Designing a minibinder for phosphoenolpyruvate guanylyltransferase

The target is phosphoenolpyruvate guanylyltransferase from Acidimicrobiia: MVPSDAAVVLVPLKSFGSAKSRLGDLLDPAQRSALVRSMAEVVLAAASPLRTVVVCDDDEVADFARNLGAAVVSTPPDGLNESLQTAVERAAAAGVRRVMVVPGDLPFASDLARFADPADDGVLMVADRHGEGTNLLSFAPASGFRLQYGPGSFDAHSVEARRLGLALRVVEDEAIAWDVDEPEDLSPPTSLGSLPEWLPDVETCRHP

The starting binder is a 76-residue minibinder: MEELYREAREYERILRKLRRRIRRLERRLQEAEERGGGADKERIKALKELIEEVKADQAYVKAKLQAVREEIRRRQ

Modelled complex:
């Protein structure tokens, strides 16, 4: 009998070739791919020592994840929510007490285990810094919680927790709240740290 | 005195976020009610409850901001 893993981190990753098109005015395709890989590495490292599963439908992403020590759930192309929901159901069947979903574009993520208390039966969330998206979602996989990533996901997930009668805790965390999707996201507060140094055009433009 | 101005700006920022969130939630509620049907009944209930909670948070923060502004006026 294998002891039940108390918590698992699910990291959805999309193809590196199609990522972050909104940065195209500042970064060429190779730079965008490198940035996305760099941020995914940060998130996967931040999940230690929790077991990490990358959810993807792309072989390059799967190889990347395995090279970094993550398990892979490679599914046919489905919507993001359906792919994640399948992974949550498998975690529930395996007796996992806590699942945490974290996107791969959080360059300042660290120590994610602090959000995955297996004794907690409620829902814990960290929003993006605009209060609109969900940058971290922690819950019991057997609860029946429906994942609703997409525009306005923070509110959709808040409503879902209430629909199920689950306690909802919203945590304010500036580092977790900082995702990178738009040009202004490449100029984080200095207190959070710095983005990779190979992004010199962005840092040069932001120094007055 | 600079601490009071800093508190006021923070409460004002929080109130702007809460106002935007309430508008988004009310739009979701209207959309769910227009679709109707029993399938959305629990979601509609959850939306109404969340809106009430966010409005209570808004009222709390408004009161805190009012208190800070009164203290600033007293010191002027």

Every structure and every effect on binding here is a computational prediction, not a measurement.

Does the binder's L50A/E53L variant gain or lose affinity compared with the parent sequence, meaning the best design so far?

Result: It is predicted to lose affinity. In the parent, L50 on the second helix rests against the target's S158 and R162, and E53 forms a salt bridge with R162. The variant cannot be placed reliably on the target, perhaps because alanine covers less surface and leucine offers no charge. The starting sequence stays the parent.

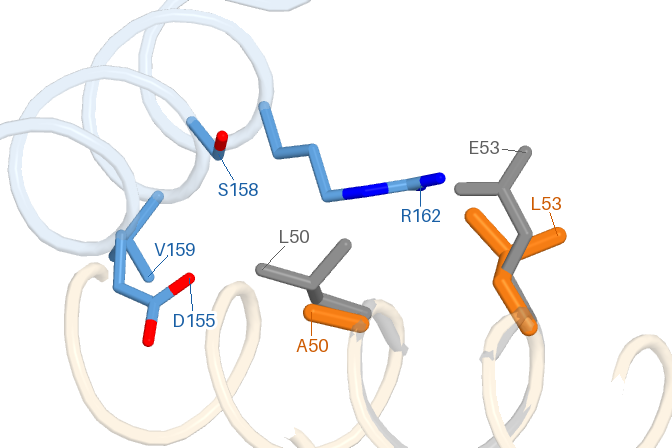
L50A/E53L overlaid on the parent's pose near target D155, S158, V159 and R162, with old side chains gray, new ones orange and target residues blue. Throughout, dashed lines are the polar contacts of just the one model drawn; the text counts only contacts that most of the models share.

True or false: L25K/E49W would boost the binder's affinity for the target.

Result: False; predicted affinity goes down, and the pair is dropped. L25, on the first helix, lies against the target's D155, while E49 only grazes its R162. Lysine might seem a natural partner for aspartate, but no dependable complex emerges. Either losing leucine's fit or adding a bulky tryptophan could be responsible.

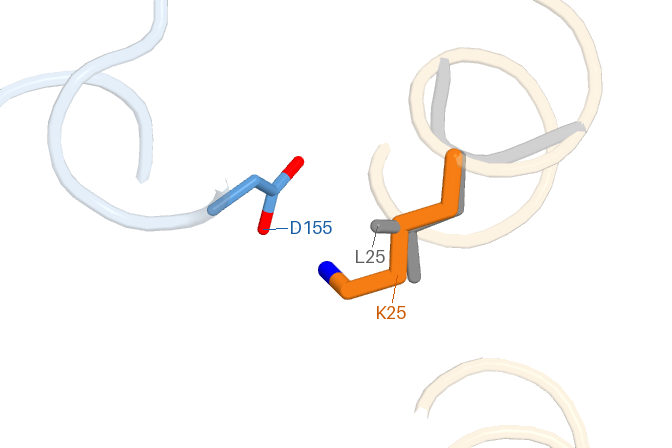
L25K overlaid on the parent's pose beside target D155.

Good or bad for binding: R43E/E53Q?

Result: Bad, by prediction, so the parent stays. R43 hydrogen-bonds to the target's Q148 but sits near its positively charged R146 and R163. Glutamate should relieve that repulsion, while glutamine at 53 gives up the salt bridge to R162. The binding mode becomes uncertain, obscuring each swap's share.

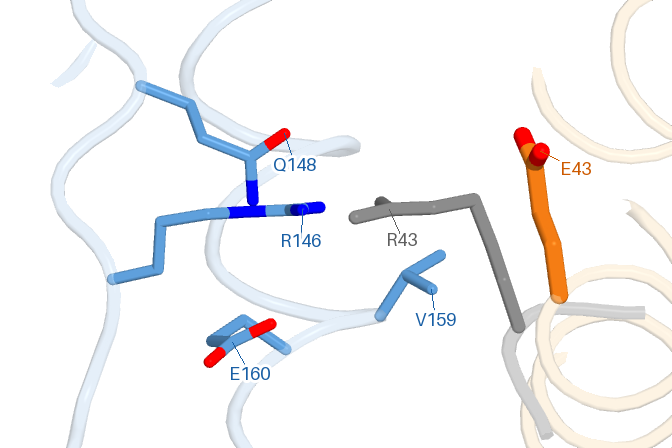
R43E with target R146, Q148, V159 and E160.

Does L47F/E53L gain or lose affinity against the parent sequence?

Result: It loses predicted affinity and is set aside. L47 makes a hydrophobic contact with the target's V159, where a rigid ring may fit poorly, and E53L again removes an acid from beside R162. No trustworthy pose remains to distinguish these explanations.

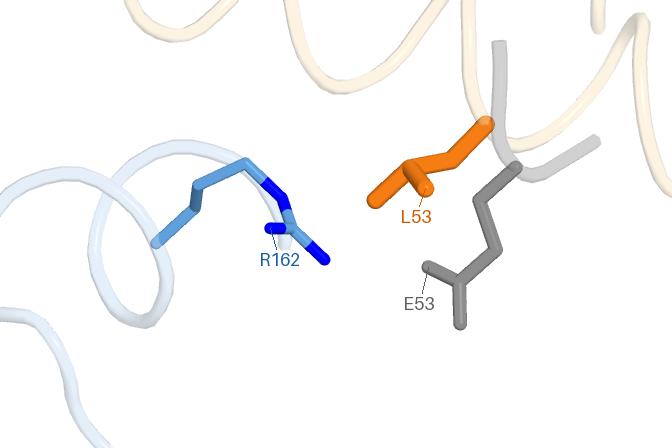
E53L beside target R162.

True or false: E49I/E53K would strengthen binding.

Result: False; computed affinity falls, and neither swap is kept. Both glutamates lie near the target's R162, E49 loosely and E53 in a salt bridge. Removing both acids and adding a positive charge plausibly repels that arginine, though the variant's position is unresolved.

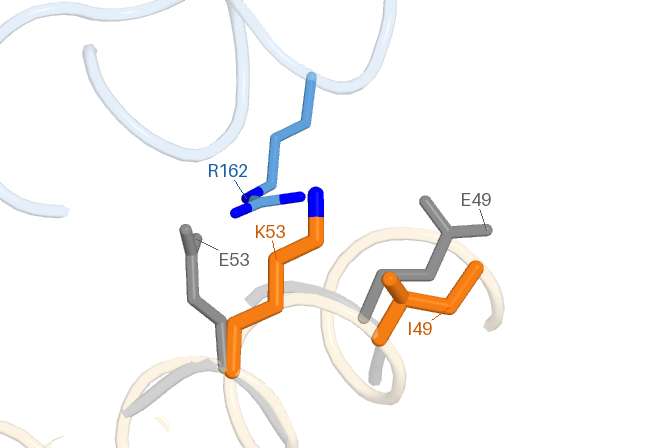
E49I/E53K overlaid on the parent's pose around target R162.

Is R43T/E53W good or bad for binding?

Result: Neither; predicted binding is about level, and the parent stands. T43 loses the hydrogen bond to the target's Q148 and merely brushes R146, V159 and R163, but it also ends the like-charge pairing. W53 lies against R162, as aromatic rings often do with arginine. Elsewhere, binder K17 loses its hydrogen bond to the target's R129 backbone, and binder E42 its salt bridge to R163. Gains and losses may cancel; evidently the E53 salt bridge is not indispensable.

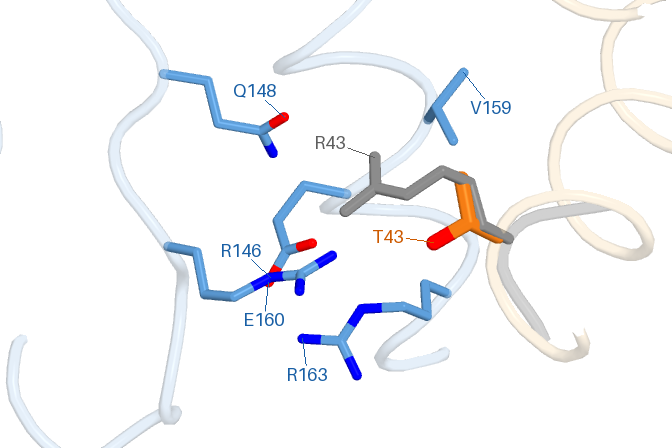
R43T among target R146, Q148, V159, E160 and R163.

Does the L25R/L47Y variant gain or lose affinity?

Result: It is expected to lose affinity and is discarded. The leucines that meet the target's D155 and V159 give way to larger, more polar residues, and the model finds no convincing arrangement. Both positions may prefer a compact aliphatic side chain, although neither is changed alone.

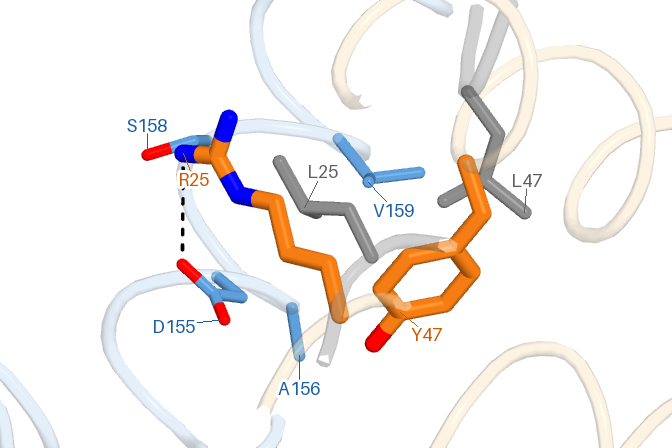
L25R/L47Y near target D155, A156, S158 and V159.

True or false: K17R/R21D would raise affinity.

Result: False; modelled affinity drops, leaving the parent in place. K17 hydrogen-bonds to the target's R129 backbone, something arginine could also do. R21 touches the target's F154, hydrogen-bonds to S158 and forms a salt bridge with D155. The variant has no settled pose, and setting an aspartate opposite D155 seems the likelier cause.

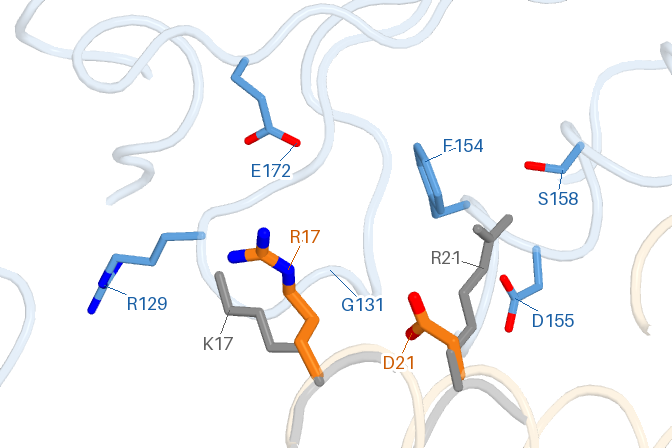
K17R/R21D overlaid on the parent's pose near target R129, F154, D155 and S158.

Good or bad for binding: R13K/L50I?

Result: Good, as predicted, and this design becomes the parent sequence. Position 13 has no consistent target contact before or after. I50 keeps leucine's contacts with the target's S158 and R162 and adds V159, suggesting that its branched shape suits this helix surface. Binder R28 also gains contact with the target's A156, and binder E49 forms a salt bridge with R162. Position 50 is the more visible explanation, but the swaps are not separated.

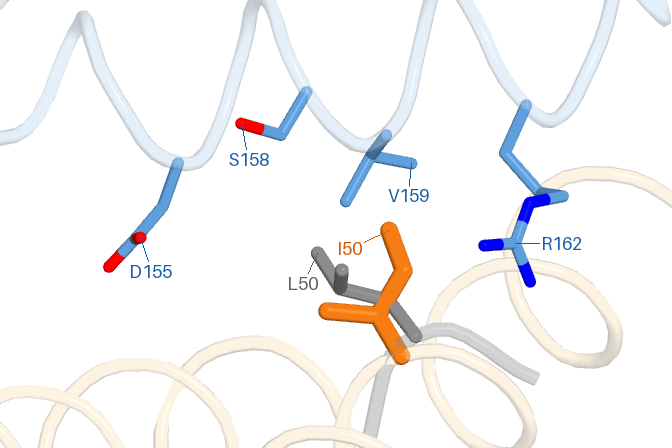
L50I with target D155, S158, V159 and R162.

Does R43Y/A46Q gain or lose affinity compared with the new parent?

Result: It loses a great deal of predicted affinity and is not kept. In this parent, R43 only skims the target's V159, and A46 sits against R162. Glutamine may need more room than alanine leaves, and tyrosine's ring may be awkward nearby, but the complex is too uncertain to confirm crowding.

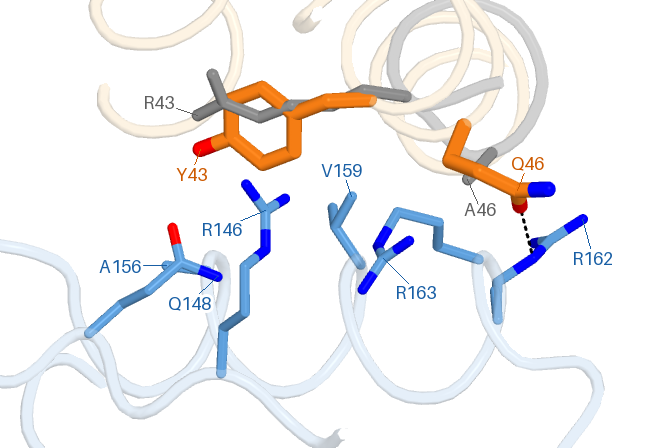
R43Y/A46Q near target R146, Q148, V159, R162 and R163.

True or false: R21Y/I50H would improve affinity.

Result: False; computed affinity falls sharply, and the parent is retained. Tyrosine cannot reproduce R21's salt bridge with the target's D155, and histidine puts a polar ring where I50 meets S158, V159 and R162. With both helices altered, the binder finds no reliable placement, and either swap could explain it.

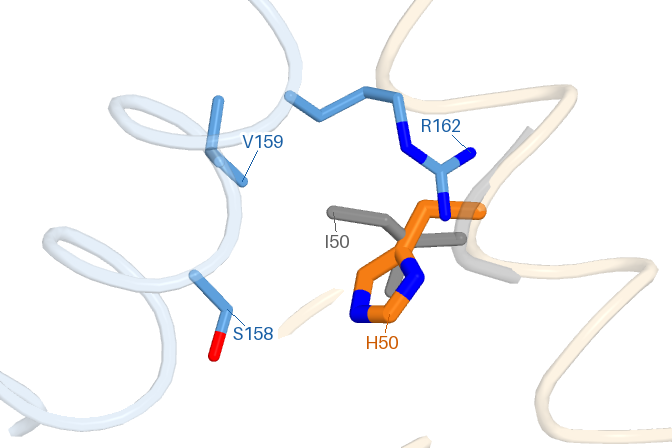
I50H overlaid on the parent's pose by target S158, V159 and R162.

Is K17T/I50Q good or bad for binding?

Result: Very bad in the prediction, so neither swap carries forward. K17 reaches the target's R129 backbone and leans on H130, probably too far for threonine. Glutamine brings a polar amide to I50's spot against V159. The pose is undetermined, but the outcome fits a preference for hydrophobic bulk at 50.

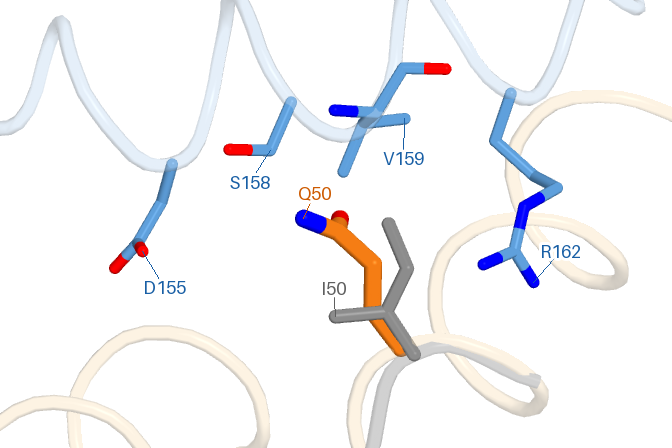
I50Q overlaid on the parent's pose near target D155, S158, V159 and R162.

Does the I14T/R43L variant gain or lose affinity?

Result: It makes a large predicted gain and becomes the parent sequence. Neither residue at 14 touches the target consistently. Where R43 skimmed the target's V159, L43 settles against R163, plausibly because leucine can meet an arginine's hydrocarbon stem without repelling its charge.

The first helix also changes its contacts. Binder R20 gains a salt bridge with the target's E132, and binder R24 now rests on P151 and G152 but loses its salt bridge to D155. Binder R21 leaves F154, and binder R28 loses its hydrogen bond to the G152 backbone. I14T could contribute indirectly, so the credit belongs to the pair.

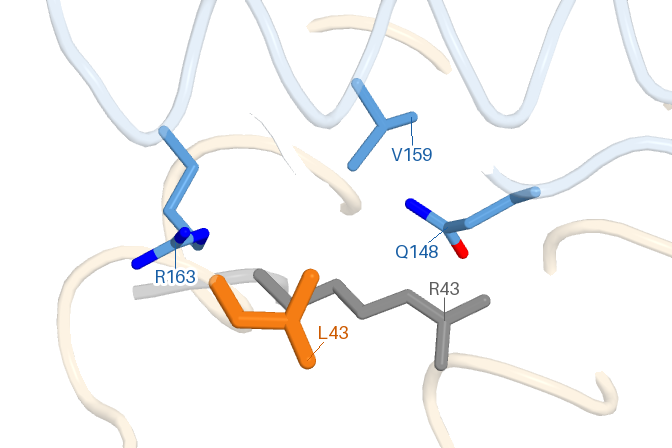
R43L with target Q148, V159 and R163.

True or false: E10H/E42D would boost affinity.

Result: False; predicted affinity stays about level, and the parent is unchanged. Position 10 makes no lasting target contact with either residue. At 42, glutamate and the shorter aspartate both just graze the target's R163, so little appears to be at stake.

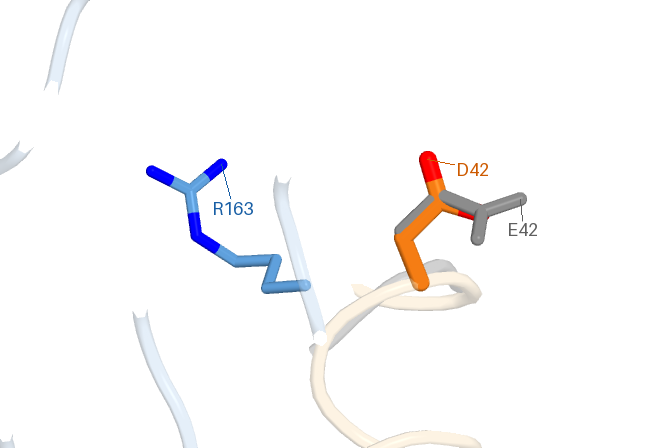
E42D beside target R163.

Good or bad for binding: R21S/A39E?

Result: Bad, by a wide predicted margin, and the pair is dropped. S21 hydrogen-bonds to the target's D155, but arginine's salt bridge and close packing there are gone. Position 39, in a binder loop, stays out of regular contact. Binder A46 gains contact with the target's V159, while binder R24 loses P151. A small neutral hydroxyl is probably a poor substitute for the charge pair, though A39E may also matter.

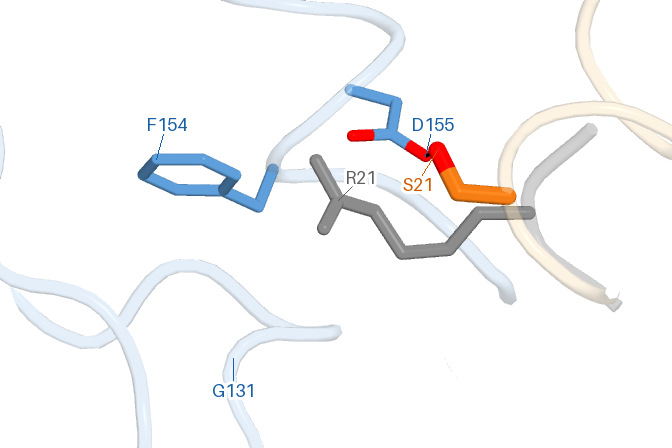
R21S near target G131, F154 and D155.

The best design overall carries R13K/I14T/R43L/L50I and has a confidently modelled interface, with predicted binding far better than the start: MEELYREAREYEKTLRKLRRRIRRLERRLQEAEERGGGADKELIKALKEIIEEVKADQAYVKAKLQAVREEIRRRQ

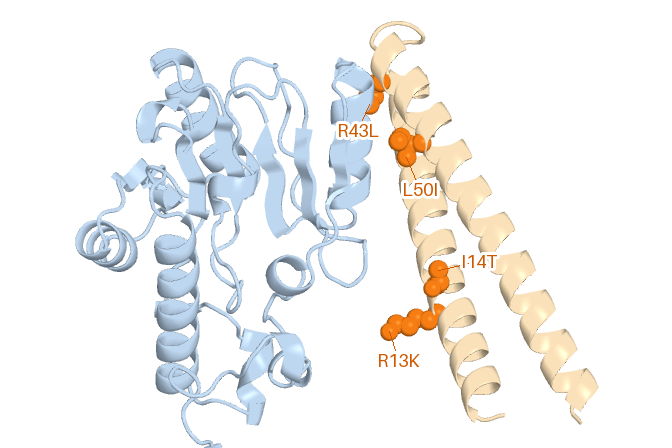
The final complex, with the target pale blue, the binder pale orange and side chains that differ from the start as orange spheres.

The predictions favor a binder that covers the target's helix from D155 to R163 with compact nonpolar side chains and surrounds them with complementary charges. On the binder's second helix, that means leucine at 43 against R163, a small alanine at 46, leucine at 47 against V159 and isoleucine at 50 against V159 and R162. Binder E49 and E53 pair with R162, although tryptophan at 53 is tolerated alongside R43T.

On the first helix, they favor R21 and L25 against the target's D155, with R20 reaching E132, R24 lying on P151 and G152, and R28 meeting Q148 and A156. They disfavor replacing R21, charging position 25, putting aromatic rings at 47, and making 50 small or polar. Because every swap comes paired with another, these single-position preferences remain inferences.